A tryptophan sits on a strand in the middle of this binding site, offering its broad aromatic ring to a partner. It belongs to a DUF4258 domain-containing protein from Alphaproteobacteria, and the binder is a nanobody. Every structure and every change in binding described here is computed, not measured.

The target sequence is: MGKAARSNKEDAASRLRAMMNNGASVWYTRHAERDELPADGIAKIDVENMLRRCSVGLIEDRGGEETWHAQGKDNDGRALTVVVVAYDDTNSIKVITGWAGKRT

The starting nanobody is: QVQLQESGGGLVQAGGSLRLSCAASGNTSSINLTGWYRQAPGKEREFVAGIKDGGTNYADSVKGRFTISRDNAKNTVYLQMNSLKPEDTAVYYCAALVVAEEKFYWGQGTQVTVSS

Structure prediction before any mutation:
């Protein structure tokens, strides 16, 4: 199976927002759920709300799988970033990791 | 390690109702999310509804007409389909996500045909 062309940031963000508006299922790797999100006090509802109106700040290609840094604010106004993979065939979004505030 | 079997498909008149079942077996305690998908002839498979701890979600095209529910004692997820339209005609698949494996398991599908 050939690799898809690399997405641009505007298309990726529009895609995530569209998927969320069509009922996409958000799911979290064990590391994200147990370690990364709790460490910064990030609730799953904050991630889901942000994904509905996010931008994308970075796109990486990892062996034929694109990861997107979805960015926005939580309900308290903190900057929120999650690293995701979008899966069209299952209408689902995998969250690999995330953090609040700016990465240094 | 998870097997899924759909049932409840068939032929129904427009405006009618049908209830699909997705029975899970094997390592069912590892399932994090179960969903229904459908594929009409000549179209790509599309999401219909999903259920997980924390709630349910639906495609816009079925909201208000379809209801997903779960009976954990029977390891079975249901799709109640009301106010059926010819456009709902498709093969319906259930799929289950096991996060620990980062893998979706799929059933073989059940045909739903809605006649006008």
């Amino acid at each position: 199976m050939g690799k898809a062309a690399r997405s641009n940031k505007e298309d990726a963000a529009s895609r995530l927002r569209a998927m969320m508006n069509n009922g996409a299922s958000v799911w979290y790797t064990r590391h994200a759920e147990r370690d990364e999100l709790p460490a910064d006090g990030i609730a799953k509802i904050d991630v889901e709300n942000m994904l509905r109106r996010c931008s994308v700040g970075l796109i990486e290609d990892r062996g034929g799988e694109e990861t997107w840094h979805a960015q926005g604010k939580d309900n308290d106004g903190r900057a929120l970033t999650v690293v995701v993979v979008a899966y069209d065939d299952t209408n689902s979004i995998k969250v690999i990791t995330g953090w609040a505030g700016k990465r240094t | 390690q998870v097997q899924l079997q759909e049932s409840g498909g068939g032929l129904v008149q427009a405006g009618g109702s049908l209830r699909l079942s997705c029975a899970a077996s094997g390592n069912t305690s590892s399932i994090n999310l179960t969903g229904w998908y459908r594929q009409a002839p000549g179209k790509e498979r599309e999401f219909v509804a999903g259920i997980k701890d924390g709630g349910t979600n639906y495609a816009d095209s079925v909201k208000g007409r379809f209801t997903i529910s779960r009976d954990n004692a029977k390891n079975t997820v249901y799709l109640q389909m009301n106010s059926l339209k010819p456009e709902d005609t498709a093969v319906y698949y259930c799929a289950a996500l096991v996060v620990a494996e980062e893998k979706f398991y799929w059933g073989q599908g059940t045909q739903v045909t809605v006649s006008s």

Numbering is sequential along each chain and follows no antibody scheme. In the starting model, the nanobody's CDR3 loop lies against that tryptophan, Trp27, while CDR2 meets the target near Gly23 and Val26, and framework residues reach target Thr90 and Asn91. Each candidate carries one swap in the nanobody and is compared with the parent, the best design up to that point.

The swap p.Val99Pro, in CDR3, is predicted to be damaging. Valine rests against target Trp27, whereas proline only grazes Trp27 and Tyr28. Binder Glu102 and Phe104 pick up contacts with target Thr29 and Trp27 respectively, but binder Lys52 loses its hydrogen bond to the backbone of target Val26. Proline restricts the backbone and may shift how the loop sits.

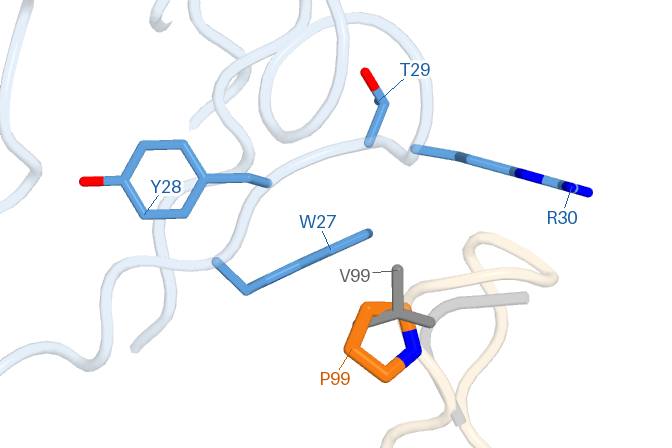
The swap p.Val99Pro near target Trp27, Tyr28, Thr29 and Arg30, with the old side chain gray, the new one orange and target residues blue. Only one of the repeated predictions is pictured each time, with dashes for its possible hydrogen bonds; the discussion ignores those that don't recur across predictions.

With p.Glu102Asp, also in CDR3, the modelled interface deteriorates sharply. Glutamate lies along target Trp27 and forms a salt bridge with target Lys94, but the aspartate variant cannot be placed reliably. The charge is unchanged, so the shorter reach is the likely problem.

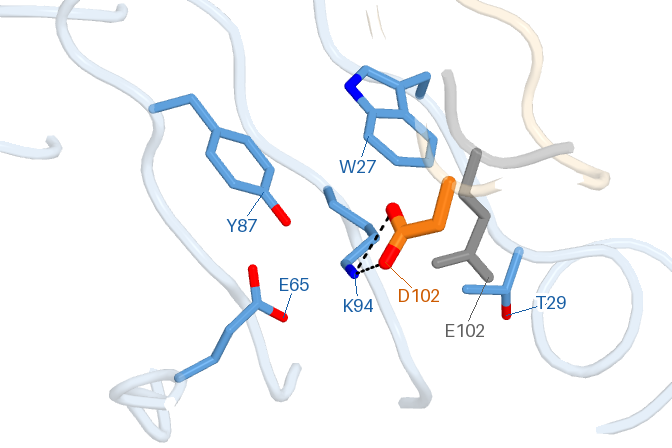
The swap p.Glu102Asp beside target Trp27, Thr29, Tyr87 and Lys94.

The CDR3 swap p.Phe104Met is predicted to destabilize the complex severely. Phenylalanine leans on target Thr90, and with methionine no dependable binding arrangement emerges. A flexible hydrophobic chain seems a poor substitute for the flat ring.

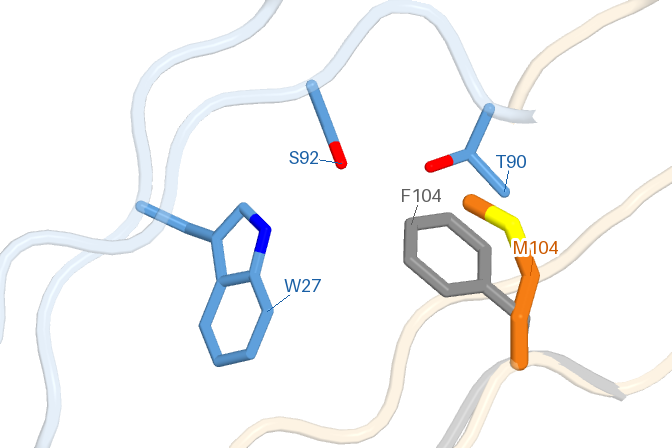
The swap p.Phe104Met, laid onto the parent's pose, near target Trp27, Thr90 and Ser92.

A candidate carrying p.Phe104Tyr is predicted to bind far more weakly. The ring that meets target Thr90 is retained, yet the model cannot settle on a complex. The added hydroxyl may lack room or a polar partner, so aromatic character alone appears insufficient.

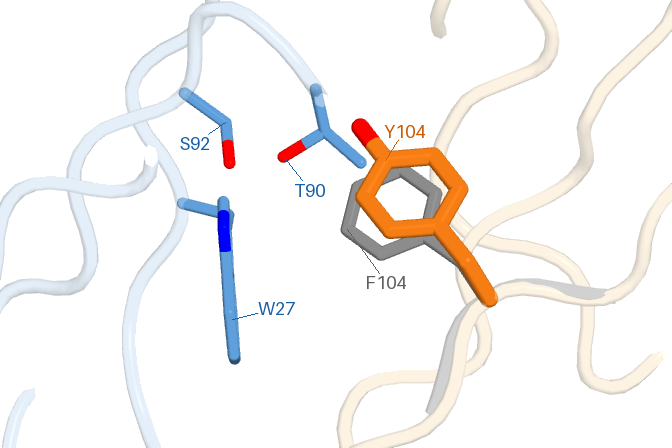
The swap p.Phe104Tyr, laid onto the parent's pose, with target Trp27, Thr90 and Ser92.

In CDR2, p.Asn57Trp is predicted to destabilize the complex. Asparagine fits against target Gly23 and hydrogen-bonds to its backbone and to target Ser25, while tryptophan finds no lasting contact. Binder Leu33 also leaves Ser25, and binder Lys52 loses its bond to target Val26. This spot appears to suit a compact amide better than a bulky ring.

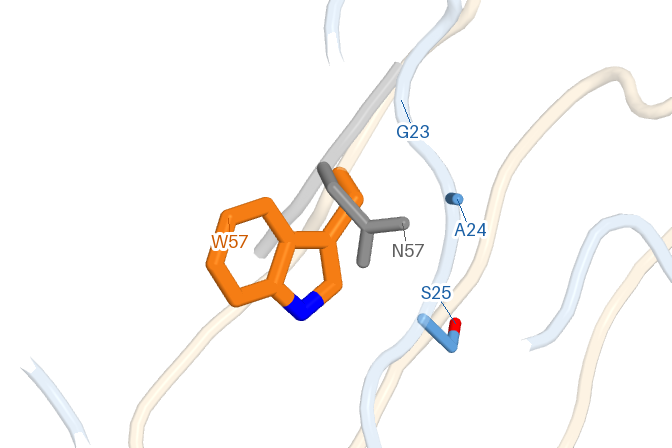
The swap p.Asn57Trp beside target Gly23, Ala24 and Ser25.

The CDR1 swap p.Leu33Asn is predicted to be highly damaging. Leucine sits against target Ser25, and the asparagine variant has no well-defined position on the target. The side chains are similar in size, which suggests that leucine's nonpolar surface matters even beside a polar target residue.

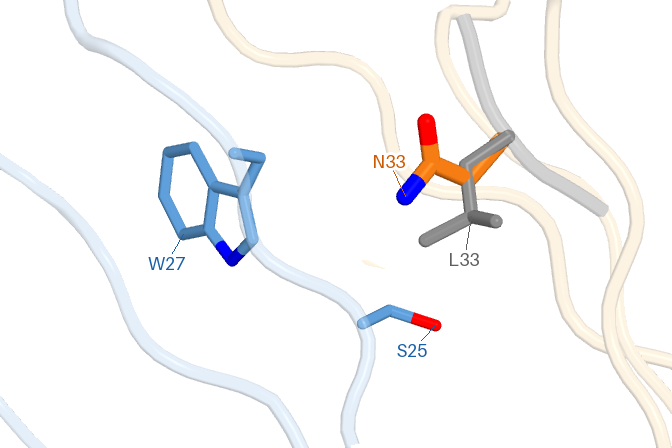
The swap p.Leu33Asn, laid onto the parent's pose, near target Ser25 and Trp27.

On introducing p.Leu97Tyr in CDR3, the modelled interface deteriorates greatly. Leucine makes a hydrophobic contact with target Trp27, whereas tyrosine leaves the placement of the nanobody uncertain. Aromatic rings can stack, but this space seems to fit leucine's branched shape better.

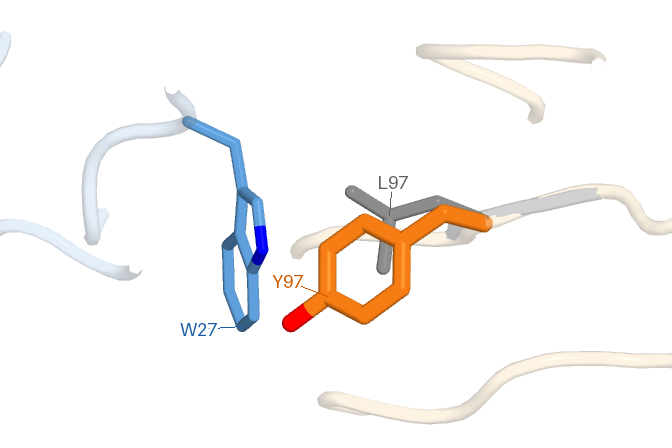
The swap p.Leu97Tyr, laid onto the parent's pose, next to target Trp27.

Reversing a CDR2 charge with p.Lys52Glu is predicted to weaken binding drastically. Lysine donates a hydrogen bond to the backbone of target Val26 and pairs with target Glu48. The variant yields no trustworthy complex, plausibly because glutamate cannot donate that bond and would repel Glu48.

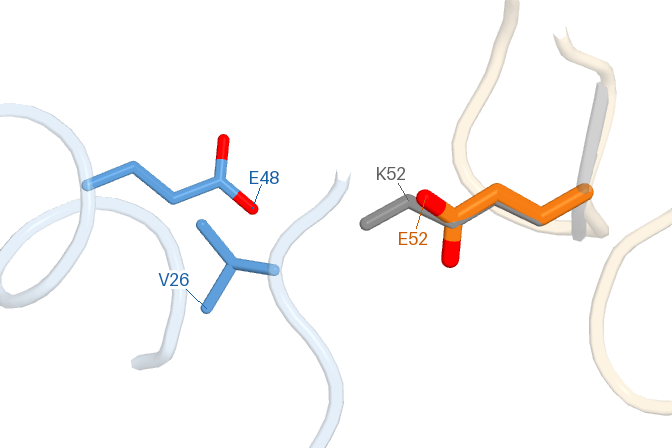
The swap p.Lys52Glu, laid onto the parent's pose, with target Val26 and Glu48.

The CDR2 swap p.Ala59Tyr is predicted to be advantageous. Alanine scarcely reaches target Asn22, while tyrosine lies against this helix residue. A longer side chain may make better use of the edge of the site. This candidate becomes the parent.

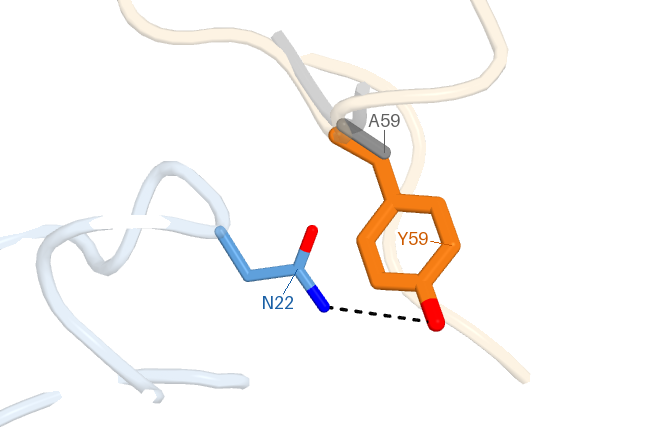
The swap p.Ala59Tyr beside target Asn22.

For p.Glu102Ile, the prediction is a severely destabilized complex. Isoleucine could offer hydrophobic surface to target Trp27 but cannot replace the salt bridge to target Lys94, and no reliable arrangement is found. Together with the aspartate result, this suggests that both length and charge count.

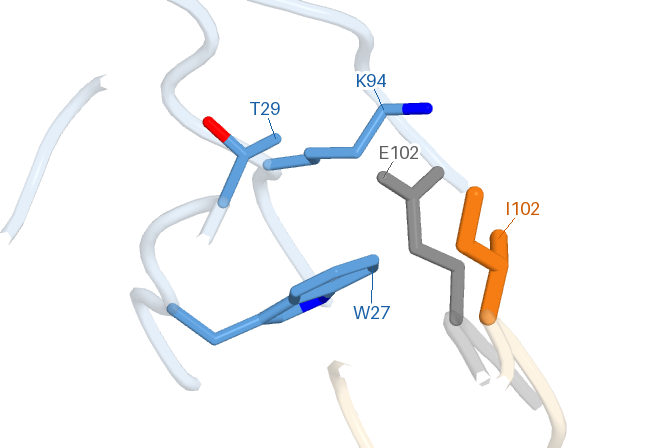
The swap p.Glu102Ile, laid onto the parent's pose, near target Trp27, Thr29 and Lys94.

The swap p.Phe104Leu is predicted to be very damaging. With leucine replacing the ring that meets target Thr90, the model finds no convincing fit. Methionine, tyrosine and leucine all fare badly here, pointing to a need for phenylalanine's particular shape.

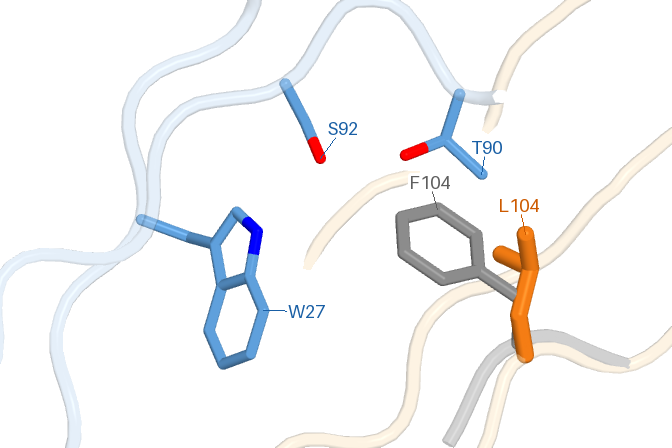
The swap p.Phe104Leu, laid onto the parent's pose, with target Trp27, Thr90 and Ser92.

Applied to the Tyr59 parent, p.Glu102Asp gives a candidate predicted to bind much more weakly. Glutamate's contacts with target Trp27 and Lys94 again give way to an uncertain complex. The gain in CDR2 does not appear to compensate for the shorter side chain.

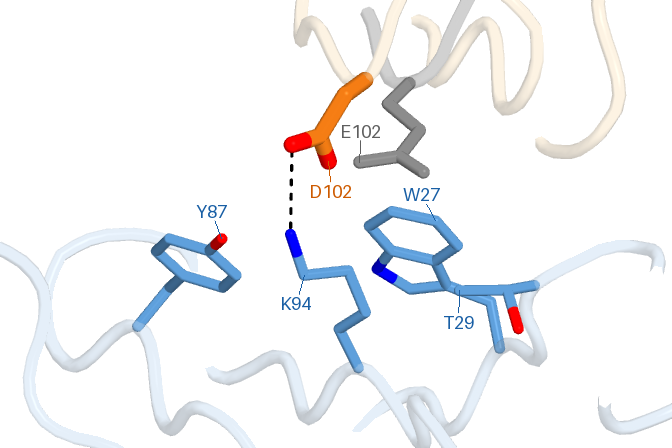
The swap p.Glu102Asp near target Trp27, Thr29, Tyr87 and Lys94.

The swap p.Tyr59Arg is predicted to be tolerated, with about the same outcome as the parent. Arginine only brushes target Asn22, where tyrosine makes fuller contact, so close packing there seems dispensable. The parent keeps its tyrosine.

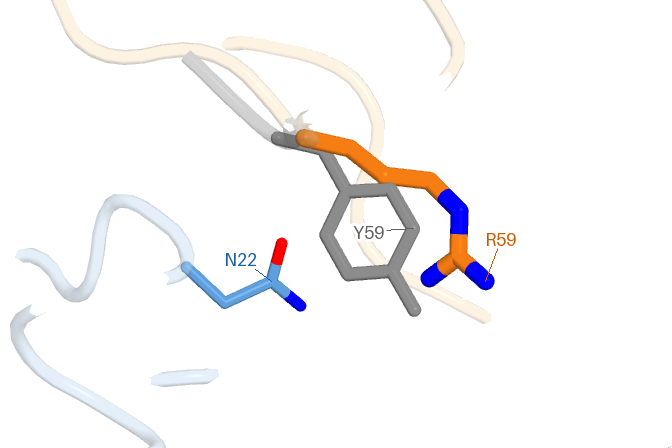
The swap p.Tyr59Arg beside target Asn22.

With p.Tyr59Lys, the modelled interface is about as good as before. Lysine also trades tyrosine's contact with target Asn22 for a glancing one. Long side chains of differing chemistry seem acceptable, but the contacts do not explain why lysine and arginine match tyrosine when alanine does not. Tyr59 stays.

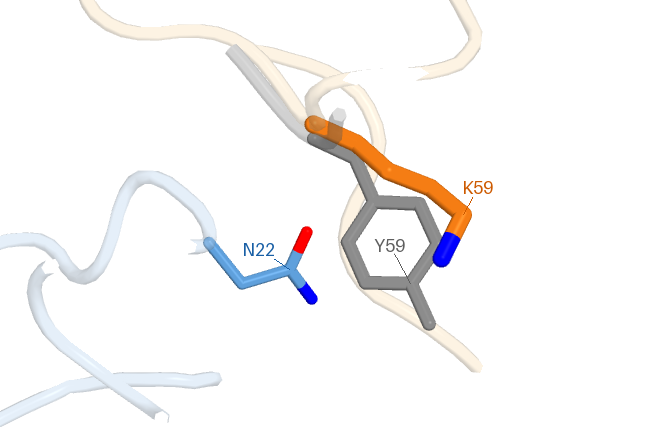
The swap p.Tyr59Lys beside target Asn22.

In CDR3, p.Val99Gln is predicted to stabilize the complex. In the current parent, valine rests against target Thr29. Glutamine lies along target Trp27 and Tyr28 and hydrogen-bonds to the Tyr28 backbone and to target Glu33. Its longer chain and terminal amide probably help by engaging polar groups that valine cannot. The new parent carries both Tyr59 and Gln99.

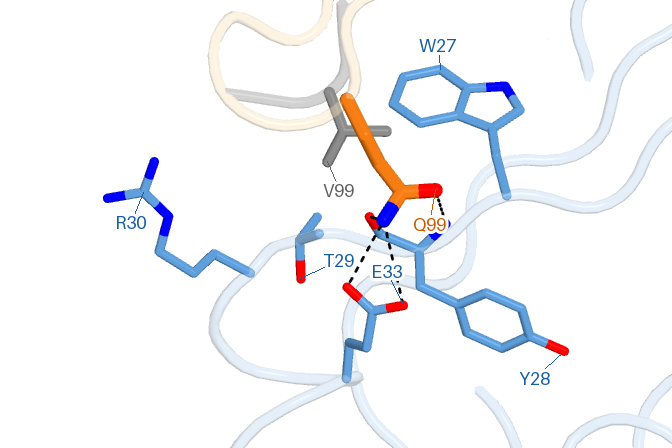
The swap p.Val99Gln among target Trp27, Tyr28, Thr29, Arg30 and Glu33.

The swap p.Gln99Pro is predicted to be severely damaging. Proline makes only faint contact with target Trp27 and Tyr28, glutamine's hydrogen bonds to Tyr28 and Glu33 disappear, and framework Phe47 of the binder parts from target Gly23. The penalty is larger than when proline replaced valine, consistent with glutamine having more to lose.

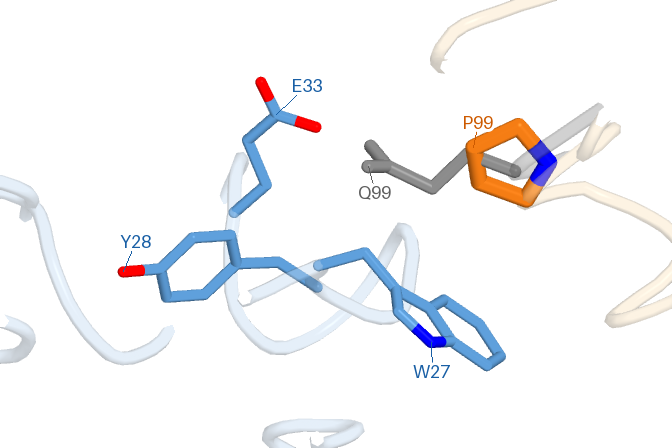
The swap p.Gln99Pro near target Trp27, Tyr28 and Glu33.

A candidate with p.Leu33Phe is predicted to bind more weakly. Phenylalanine keeps leucine's contact with target Ser25, but binder Asn57 loses its hydrogen bond to that serine. The larger ring may disturb the neighbouring fit. Given the asparagine result, this position seems to prefer a nonpolar side chain of moderate size.

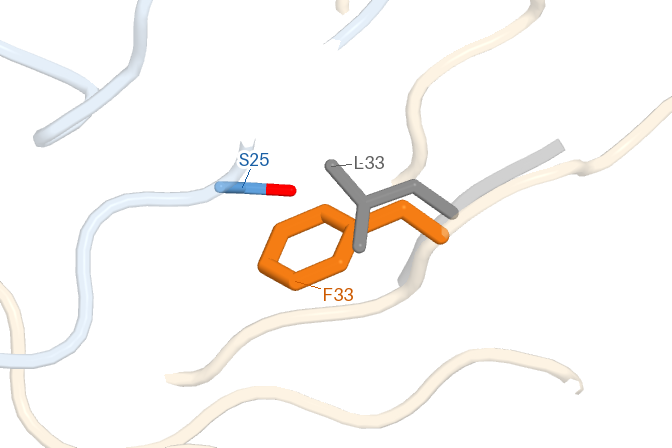
The swap p.Leu33Phe next to target Ser25.

With p.Asn32Tyr in CDR1, the modelled interface improves. Asparagine has no persistent contact with the target, whereas tyrosine lies against target Trp27 and Glu33 and hydrogen-bonds to the glutamate. A ring tipped with a hydroxyl plausibly suits these adjoining aromatic and acidic surfaces. Nearby, binder Leu33 shifts from target Ser25 to Trp27, binder Gln99 moves from Trp27 to target Thr29 and Arg30, and binder Phe47 loses contact with target Gly23. Tyr32 joins Tyr59 and Gln99 in the parent.

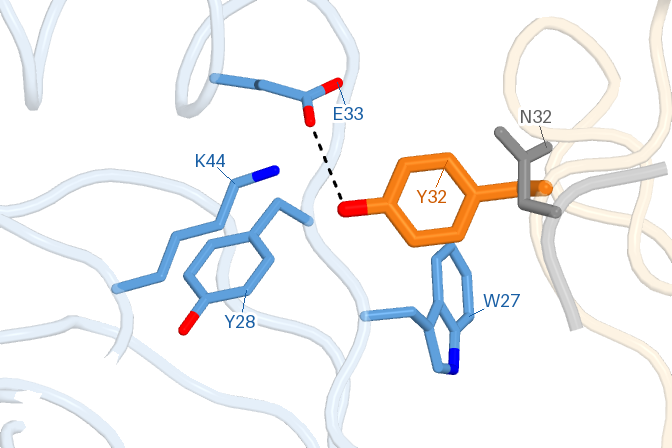
The swap p.Asn32Tyr with target Trp27, Tyr28, Glu33 and Lys44.

The CDR3 swap p.Leu97Pro is predicted to destabilize the complex greatly. Proline still meets target Trp27, but the surrounding contacts change. Binder Tyr32 exchanges its hydrogen bond with target Glu33 for one with the Tyr28 backbone, binder Glu102 slips from Trp27 to target Thr29, and binder Lys52 loses its bond to target Val26, although binder Leu33 regains target Ser25. Leucine's shape may hold the neighbouring residues in place in a way that neither proline nor tyrosine can.

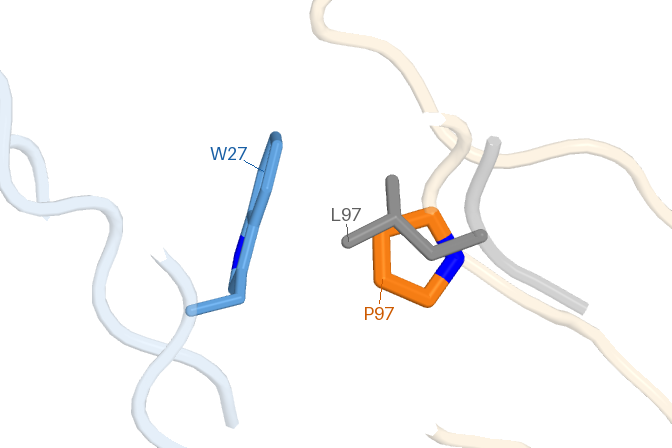
The swap p.Leu97Pro next to target Trp27.

The best design overall combines p.Asn32Tyr, p.Ala59Tyr and p.Val99Gln. Its interface is modelled with confidence, and it is predicted to bind far more tightly than the starting nanobody.

Its sequence is: QVQLQESGGGLVQAGGSLRLSCAASGNTSSIYLTGWYRQAPGKEREFVAGIKDGGTNYYDSVKGRFTISRDNAKNTVYLQMNSLKPEDTAVYYCAALVQAEEKFYWGQGTQVTVSS

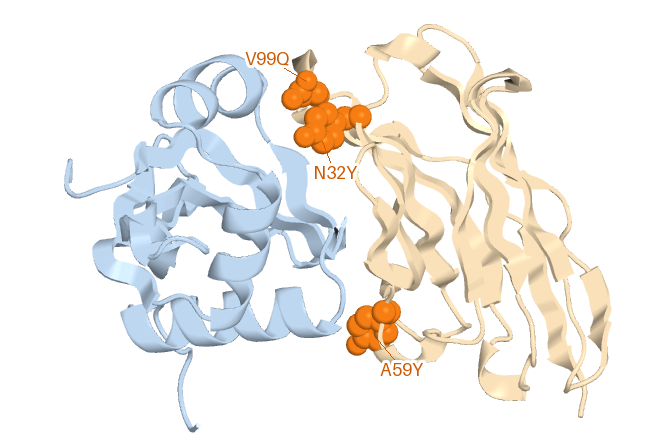
The whole final complex, with the target pale blue, the binder pale orange and the side chains that differ from the start as orange spheres.

For this target, the predictions favor a binder that surrounds Trp27 and satisfies the polar groups nearby. The nanobody's Tyr32, Leu33, Leu97 and Glu102 cover the tryptophan, with medium-sized aliphatic side chains preferred at 33 and 97. Position 32 benefits from a ring that can hydrogen-bond to target Glu33, and position 99 from an amide that reaches both Glu33 and the Tyr28 backbone. Charges are best matched at the right length, with binder Glu102 facing target Lys94 and binder Lys52 facing target Glu48 and the Val26 backbone. A small amide at 57 suits target Gly23 and Ser25, and phenylalanine at 104 suits target Thr90. Framework Tyr37 and Phe47 of the binder also meet target Thr90 and Asn91, though neither is tested by a swap. Position 59 is more permissive, accepting tyrosine, arginine or lysine.

The predictions argue against proline at 97 or 99, large rings at 33, 57 or 97, a polar amide at 33, an acid at 52, and a shortened or uncharged side chain at 102. They also call for caution with any replacement of Phe104, where even close chemical relatives are predicted to be highly damaging.